# Designing a minibinder for a Peptidase M15A domain

The target is a Peptidase M15A C-terminal domain-containing protein from Nostocales.

Target sequence: MKHYLTIDEFCTCSKTYNRYQDLINPYPQNPDSVGAIEKLFTYLINPIIDRYRFENFQLTYGFSSVDLIKYLNCKDPVTGQKNGRICPAVDQHAAHERRNGTYICRHLGAACDFRIKDVSSSEVTRWIVGNLDYDSLYFYGCDRSIHLSYAQVNKRTAWGFTAKNTPIKLKLYDT

Starting minibinder: MSKEEFKEMEEIFEHFVHFIRLASRLGNDEEFDDVVSALESYLKENAPEGYDYFMGRLDKLIGNN

Predicted structure:
Amino acid sequence: MKHYLTIDEFCTCSKTYNRYQDLINPYPQNPDSVGAIEKLFTYLINPIIDRYRFENFQLTYGFSSVDLIKYLNCKDPVTGQKNGRICPAVDQHAAHERRNGTYICRHLGAACDFRIKDVSSSEVTRWIVGNLDYDSLYFYGCDRSIHLSYAQVNKRTAWGFTAKNTPIKLKLYDT
Amino acid sequence: MSKEEFKEMEEIFEHFVHFIRLASRLGNDEEFDDVVSALESYLKENAPEGYDYFMGRLDKLIGNN
């Protein structure tokens, strides 16, 4: 089993964690989240890296820990501004993490946001849709990251967005 | 609003939420506001009787009070 990324790298990639490292524990608290992330690596990330080369793979967002989510959901006591606008209930970056006895994200699984250097995200999306077994894919534009998830039961739902920012279902053969 | 129409709007709403979340992670307040406005317009045009319900759900999901 070959890993290009480590779990540590996947958990510590966010700008917020890197700015506030002493305040945020970035790691999973549920071992099932580690298992879900490893499946995301094996079945999605590693095949993508094999296709496009590791030096071109740019992880832009990885795992959202319980502590990161709590921090983003609060106001900064110094500035009075909200630390982030997040929707964790539908966000598979939280994987299998729990808060108050319930799963944060009802979809479970695990997710990443990434780009491939010098390759349009539309080209990468077309290859993924045609070759890999994924749960959800969000294509935000040619020059933007792709959101990609893997779950125990993969729904293969792929969505893009119009110029008016309205979601539109991508066809498997017309991406 | 029929049960089928509500289910369809629920699916569309979830996909708007994914885009809103991306704009928030990038720290792009202008794009965040643009996507929220797109959702408002979509609801007014396609599901006006659901507007208060879905906008209220968005406020809860993103933590506005």
């Amino acid at each position: 089993m070959k890993h290009y990324l480590t779990i540590d790298e996947f958990c510590t990639c966010s700008k917020t964690y890197n700015r506030y490292q002493d305040l945020i524990n970035p790691y999973p608290q549920n071992p099932d989240s580690v298992g879900a992330i490893e499946k995301l690596f094996t079945y999605l990330i590693n095949p993508i890296i094999d296709r496009y080369r590791f030096e071109n793979f740019q992880l832009t967002y990885g795992f959202s820990s319980v502590d990161l989510i709590k921090y983003l959901n609060c106001k900064d006591p110094v500035t009075g501004q909200k630390n982030g606008r997040i929707c964790p209930a539908v966000d598979q970056h939280a994987a299998h993490e729990r808060r108050n006895g319930t799963y944060i994200c009802r979809h479970l699984g695990a997710a990443c946001d990434f780009r491939i250097k010098d390759v349009s995200s539309s080209e990468v999306t077309r290859w993924i849709v045609g070759n890999l077994d994924y749960d959800s894919l969000y294509f935000y534009g040619c020059d933007r990251s792709i959101h990609l998830s893997y779950a125990q039961v993969n729904k293969r739902t792929a969505w893009g967005f119009t110029a008016k920012n309205t979601p539109i279902k991508l066809k498997l053969y017309d991406t | 609003m029929s049960k089928e129409e509500f289910k369809e709007m629920e699916e569309i709403f979830e996909h708007f939420v994914h885009f809103i979340r991306l704009a928030s992670r990038l720290g792009n307040d202008e794009e965040f506001d643009d996507v929220v406005s797109a959702l408002e317009s979509y609801l007014k045009e396609n599901a006006p009787e659901g507007y208060d319900y879905f906008m209220g759900r968005l406020d809860k999901l993103i933590g506005n009070n």

Every structure and outcome here comes from computational prediction, with nothing measured in the laboratory.

## F16I

Is binding impaired by F16I, in the binder's first helix?

Result: Yes, it is predicted to be impaired. Phe16 rests against the target's Thr166 and Pro167, whereas the isoleucine mutant cannot be placed reliably on the target. Aromatic rings stack well on proline, and a smaller, branched side chain may be a poor substitute. Phe16 stays.

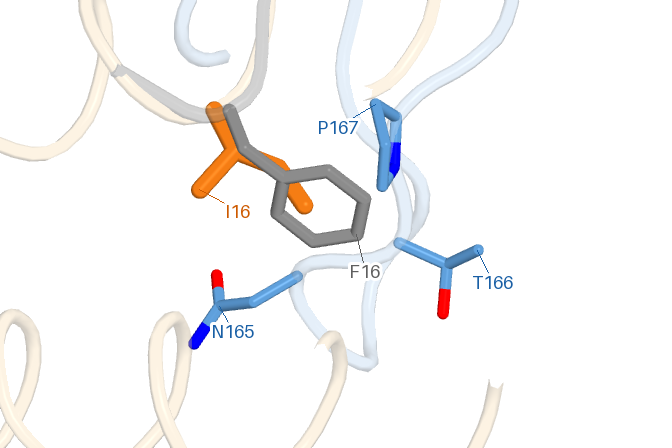
F16I beside target Asn165, Thr166 and Pro167, with the old side chain gray, the new one orange and the target's residues blue. The close-ups each come from a single predicted structure, whose polar contacts are dashed; only those that persist from model to model count as bonds in the text.

## V17L

Would the V17L mutant, also in helix 1, bind less well than the starting design?

Result: No, it is predicted to bind far better. Val17 sits against Cys87 and Val90 in a target loop, which leucine only grazes. Meanwhile, binder Arg21 gains a salt bridge to target Asp113 and a hydrogen bond to His147. Leucine favors helices more than valine does, so the benefit may be indirect. This mutant becomes the working design.

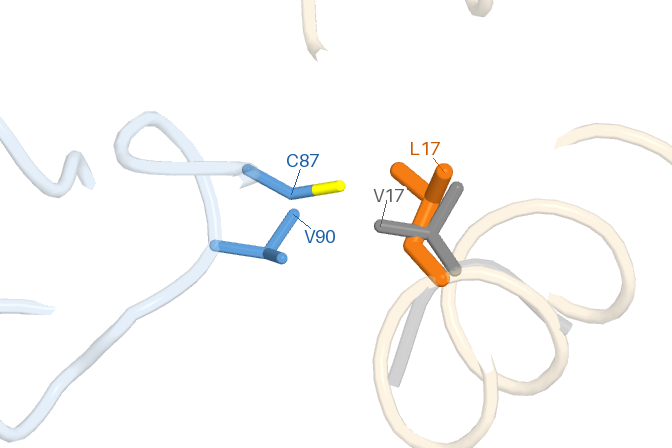
V17L beside target Cys87 and Val90.

## R25K

True or false: R25K, further along helix 1, would boost affinity for the target.

Result: False; predicted affinity stays about level. Like arginine, lysine lies against the target's Tyr61 and forms a salt bridge with Asp113, suggesting that either long, positive side chain serves. Binder Arg21 loses its hydrogen bond to target His147 at no evident cost. The working design keeps Arg25.

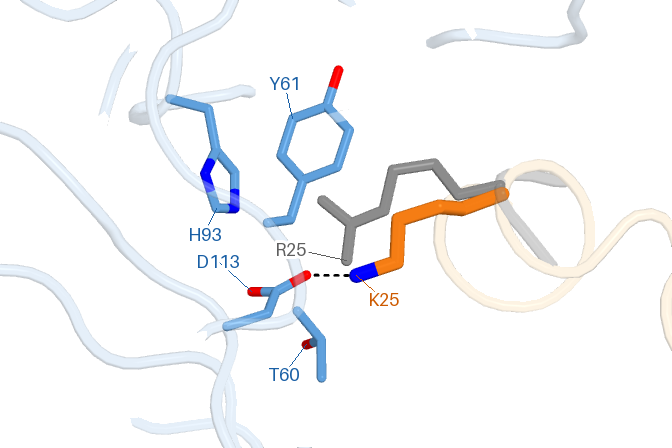
R25K among target Tyr61, His93 and Asp113.

## F19W

Would F19W, in helix 1, tighten or loosen the grip on the target?

Result: Loosen it greatly, the prediction says. Phe19 contacts the target's Tyr140, Phe161 and Asn165, and tryptophan touches all three plus Arg144. The contacts alone do not explain the loss, though the larger ring may be awkward to accommodate. The mutation is dropped.

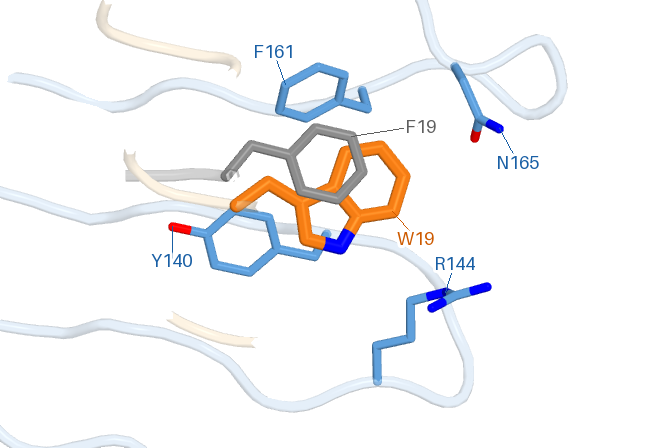
F19W among target Tyr140, Arg144, Phe161 and Asn165.

## E31Q

What does E31Q, in helix 2, mean for target engagement?

Result: Probably weaker engagement, as modelled. Glu31 forms a salt bridge with Arg144 in a target loop. Glutamine, similar in shape but neutral, lies against Arg144 and hydrogen-bonds to both it and Asn165. Those bonds apparently cannot replace the attraction between opposite charges, and Glu31 stays.

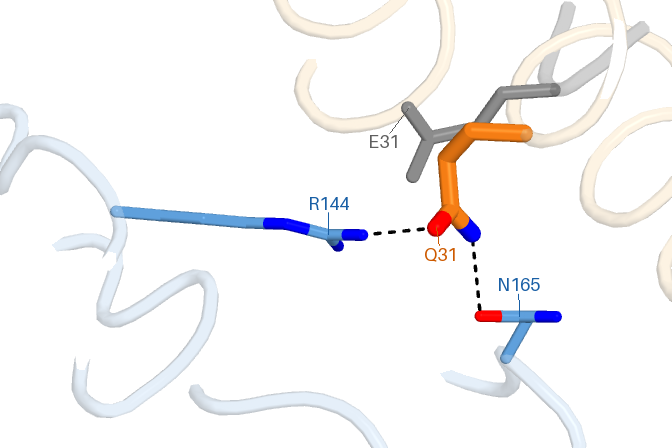
E31Q beside target Arg144 and Asn165.

## I12V

Does I12V, in helix 1, impair binding?

Result: Yes, predicted binding is severely impaired. Ile12 leans on Trp159 in a target strand. Valine, one carbon smaller, loses that contact and merely brushes Pro167. The extra reach seems necessary to meet the tryptophan's broad, nonpolar ring, so the working design keeps Ile12.

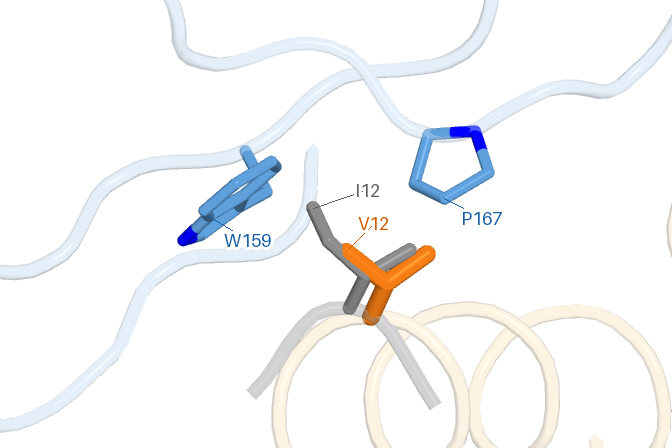
I12V beside target Trp159 and Pro167.

## S24P

Would S24P, in helix 1, leave the binder holding the target less well than the working design does?

Result: Yes, it is expected to bind less well. Serine and proline both touch the target's Arg85, so the contacts offer no explanation. Proline lacks the backbone hydrogen used in helical hydrogen bonding and may strain the helix. Ser24 remains.

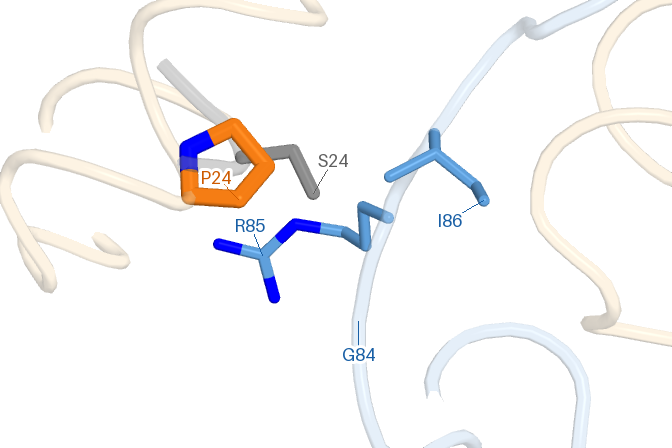
S24P beside target Gly84, Arg85 and Ile86.

## L17Q

True or false: L17Q, in helix 1, would raise affinity.

Result: False; computed affinity falls sharply. Glutamine settles against the target's Cys87 and Val90, which leucine only skims, while binder Val35 loses contact with target Asn165. A polar amide may be poorly suited to this nonpolar patch. Valine also sat closer and fared worse, so closer contact here does not seem to be what helps. Leu17 stays.

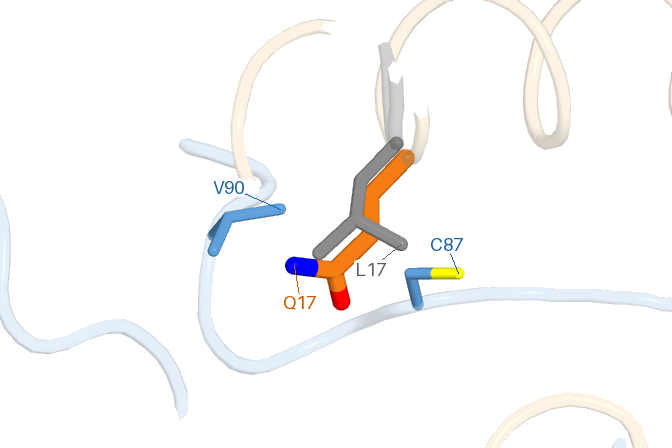
L17Q beside target Cys87 and Val90.

## R25E

Would R25E, in helix 1, make the grip tighter or looser?

Result: Much looser, by prediction. Arg25 lies against the target's Tyr61 and pairs with Asp113, but the glutamate mutant yields no trustworthy binding arrangement. A negative charge would be expected to repel Asp113. Since lysine was tolerated, positive charge looks like the main requirement, and Arg25 is retained.

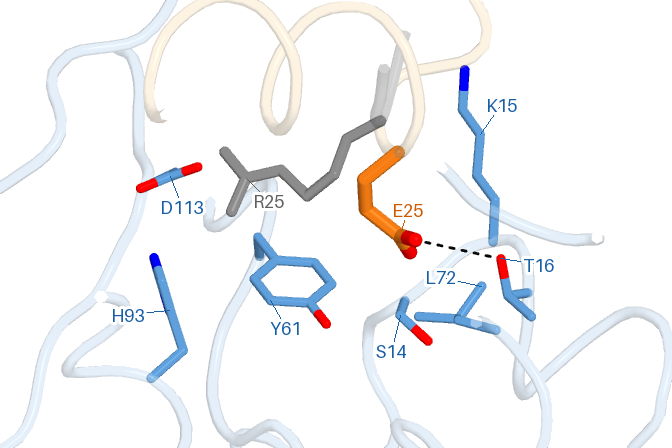
R25E among target Lys15, Tyr61, His93 and Asp113.

## H18V

What consequence does H18V, in helix 1, have for engagement?

Result: Probably much weaker engagement, according to the model. His18 nestles against the target's Tyr138 and His147 and has a hydrogen bond with Tyr140 involving the backbone. Valine keeps Tyr138 and touches Val90 but loses the other two partners. Elsewhere, binder Ile62 gains a backbone hydrogen bond to target Lys82, and binder Arg21 loses its bond to His147. The site appears to prefer a flat, polar ring, and His18 stays.

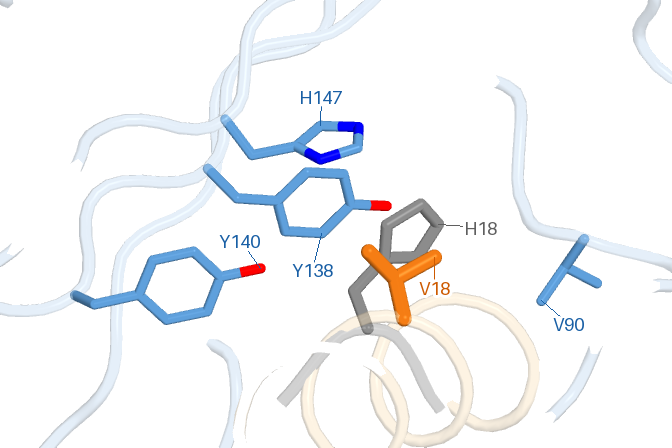
H18V among target Val90, Tyr138, Tyr140 and His147.

## E31R

Is binding harmed by E31R, in helix 2?

Result: Yes, the predicted harm is large. Glu31 pairs with the target's Arg144, whereas the arginine mutant has no dependable placement. Two positive side chains probably repel each other here. Removing the negative charge hurt, and reversing it hurts more, so Glu31 is kept.

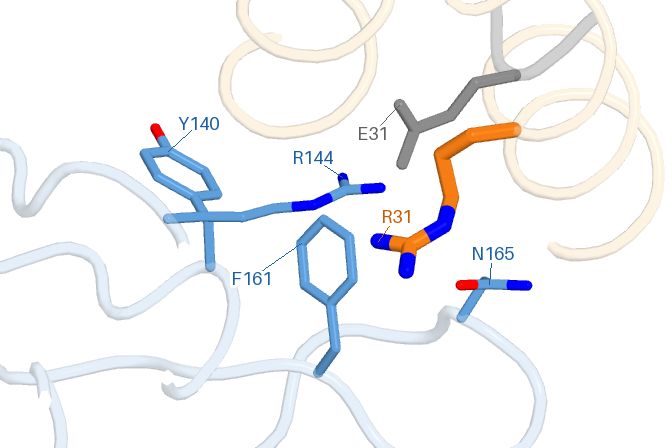
E31R near target Tyr140, Arg144, Phe161 and Asn165.

## E14K

Would the E14K mutant, in helix 1, bind less well than the working design?

Result: Yes, less well in the prediction. Glu14 touches the target's Val90 and His107, hydrogen-bonds to His107 and forms a salt bridge with Arg106. Lysine keeps only Val90, although binder Phe19 gains contact with target Arg144. Trading a salt bridge for a like charge near Arg106 is a plausible cause. Glu14 stays.

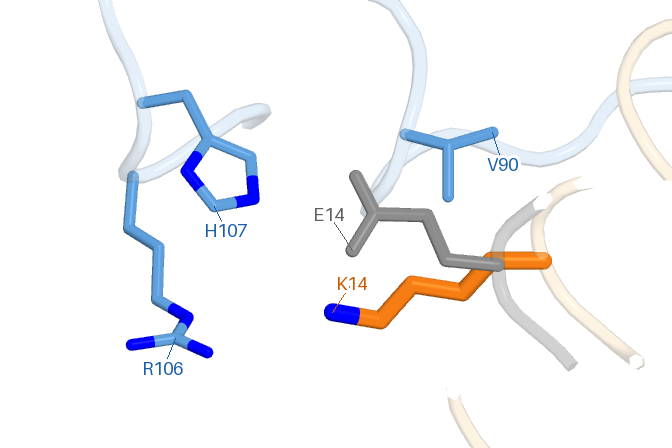
E14K beside target Val90, Arg106 and His107.

## H18K

True or false: H18K, in helix 1, would improve affinity.

Result: False; predicted affinity drops steeply. Histidine engages the target's Tyr138, Tyr140 and His147, but with lysine the model finds no convincing complex. Both a small nonpolar residue and a long charged one have now fared badly, suggesting that histidine's shape and hydrogen bonding matter together. His18 is retained.

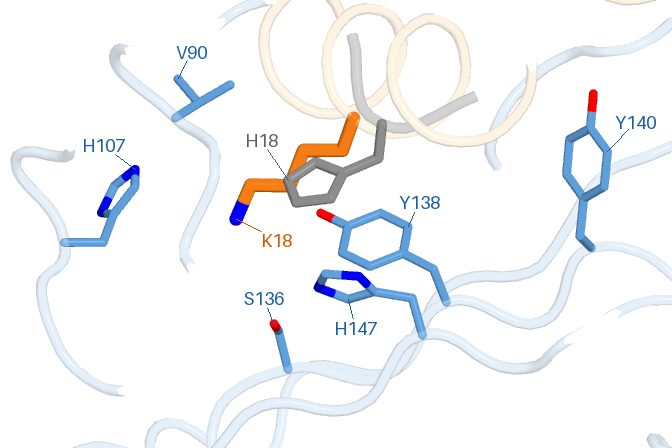
H18K among target Tyr138, Tyr140 and His147.

## L22F

Would L22F, in helix 1, tighten or loosen the hold on the target?

Result: Tighten it, the model predicts. Leu22 contacts Tyr140 in a target loop, and phenylalanine keeps that contact while reaching Arg144. An aromatic ring can pair favorably with both tyrosine and arginine's flat, charged end, which may explain the gain. Phe22 joins Leu17 in the working design.

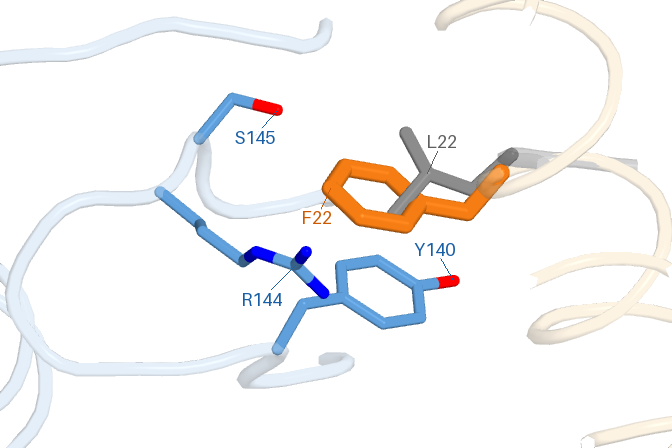
L22F beside target Tyr140, Arg144 and Ser145.

## F16I with Leu17 and Phe22

With Leu17 and Phe22 in place, how does F16I in helix 1 affect engagement?

Result: Probably far weaker engagement, as computed. Phe16 still rests on the target's Thr166 and Pro167, and the isoleucine mutant again cannot be positioned with confidence. The gains elsewhere apparently do not make this ring dispensable. Phe16 stays.

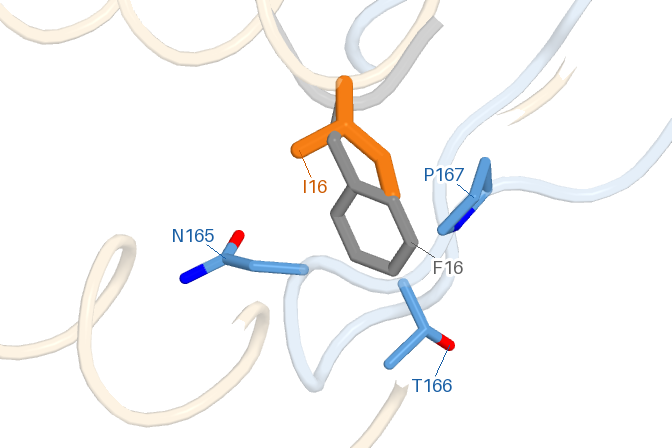
F16I beside target Asn165, Thr166 and Pro167.

## L61Y

Does L61Y, in helix 3, weaken binding?

Result: No, predicted binding is roughly preserved. Leu61 makes only glancing contact with the target's Lys82 and Ile86. Tyrosine lies against Cys87, with a backbone hydrogen bond to Lys82. These contacts bring no clear benefit, suggesting some freedom at this position. The working design keeps Leu61.

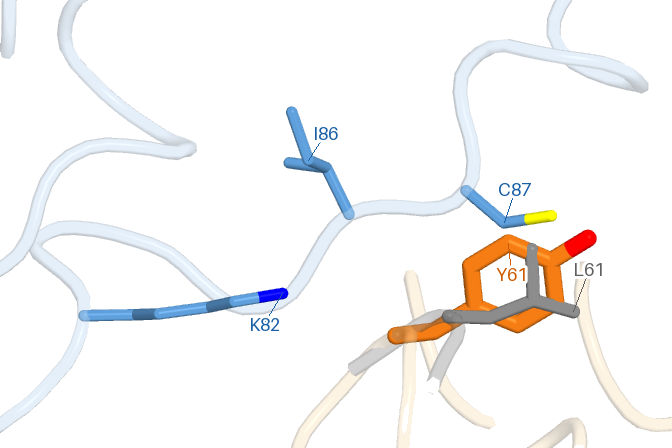
L61Y beside target Lys82, Ile86 and Cys87.

## F19K

Would F19K, in helix 1, give poorer binding than the working design?

Result: No, it is predicted to bind better. Like phenylalanine, lysine lies against the target's Tyr140 and Phe161, and it turns a simple contact with Asn165 into a hydrogen bond. A slender chain with a polar tip may suit this spot better than phenylalanine or the bulkier tryptophan.

Other shifts may contribute. Binder Phe22 reaches target Ser145, and binder Arg25 and Asp33 gain salt bridges to target Asp91 and Arg85, respectively. Binder Glu14 and Leu17 lose contact with target Val90, and Leu17 also leaves Cys87. Lys19 is carried forward.

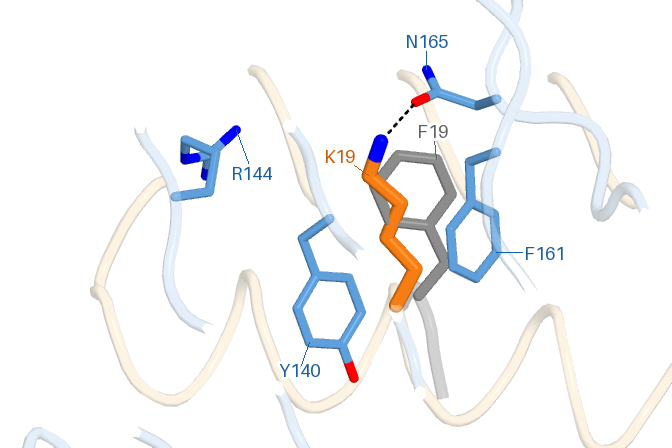
F19K among target Tyr140, Arg144, Phe161 and Asn165.

## The final design

The best design combines V17L, L22F and F19K. It is predicted to bind far better than the starting minibinder, with a confidently modelled interface.

Final sequence: MSKEEFKEMEEIFEHFLHKIRFASRLGNDEEFDDVVSALESYLKENAPEGYDYFMGRLDKLIGNN

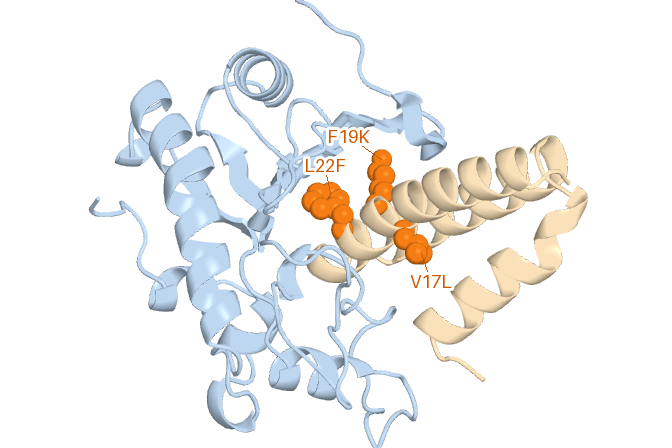
The final complex, with the target pale blue, the binder pale orange and the side chains that differ from the start shown as orange spheres.

## What this target wants from a binder

The predictions favor an interface carried mainly by helix 1. Binder position 12 needs isoleucine's reach to target Trp159, position 16 an aromatic ring against Thr166 and Pro167, and position 18 a histidine among Tyr138, Tyr140 and His147. Phenylalanine at 22 and lysine at 19 do best around target Tyr140. Leucine is preferred at 17, although it has no direct contact in the final model.

They also favor complementary charges: arginine or lysine at binder position 25 for target Asp113, and glutamate at 31 for Arg144. Glutamate beats lysine at 14, though its salt bridge to target Arg106 is absent from the final model. Binder His15, Arg21, Asp29 and Asp33 add polar contacts but were never mutated, and position 61 accepts leucine or tyrosine.

The predictions argue against reversing the charges at 14, 25 or 31, neutralizing Glu31, shrinking Ile12, replacing the rings at 16 and 18 with aliphatic side chains, or placing glutamine at 17, tryptophan at 19 or proline at 24. Extra contacts alone do not ensure better predicted binding; the side chain's shape and charge must suit its neighbors.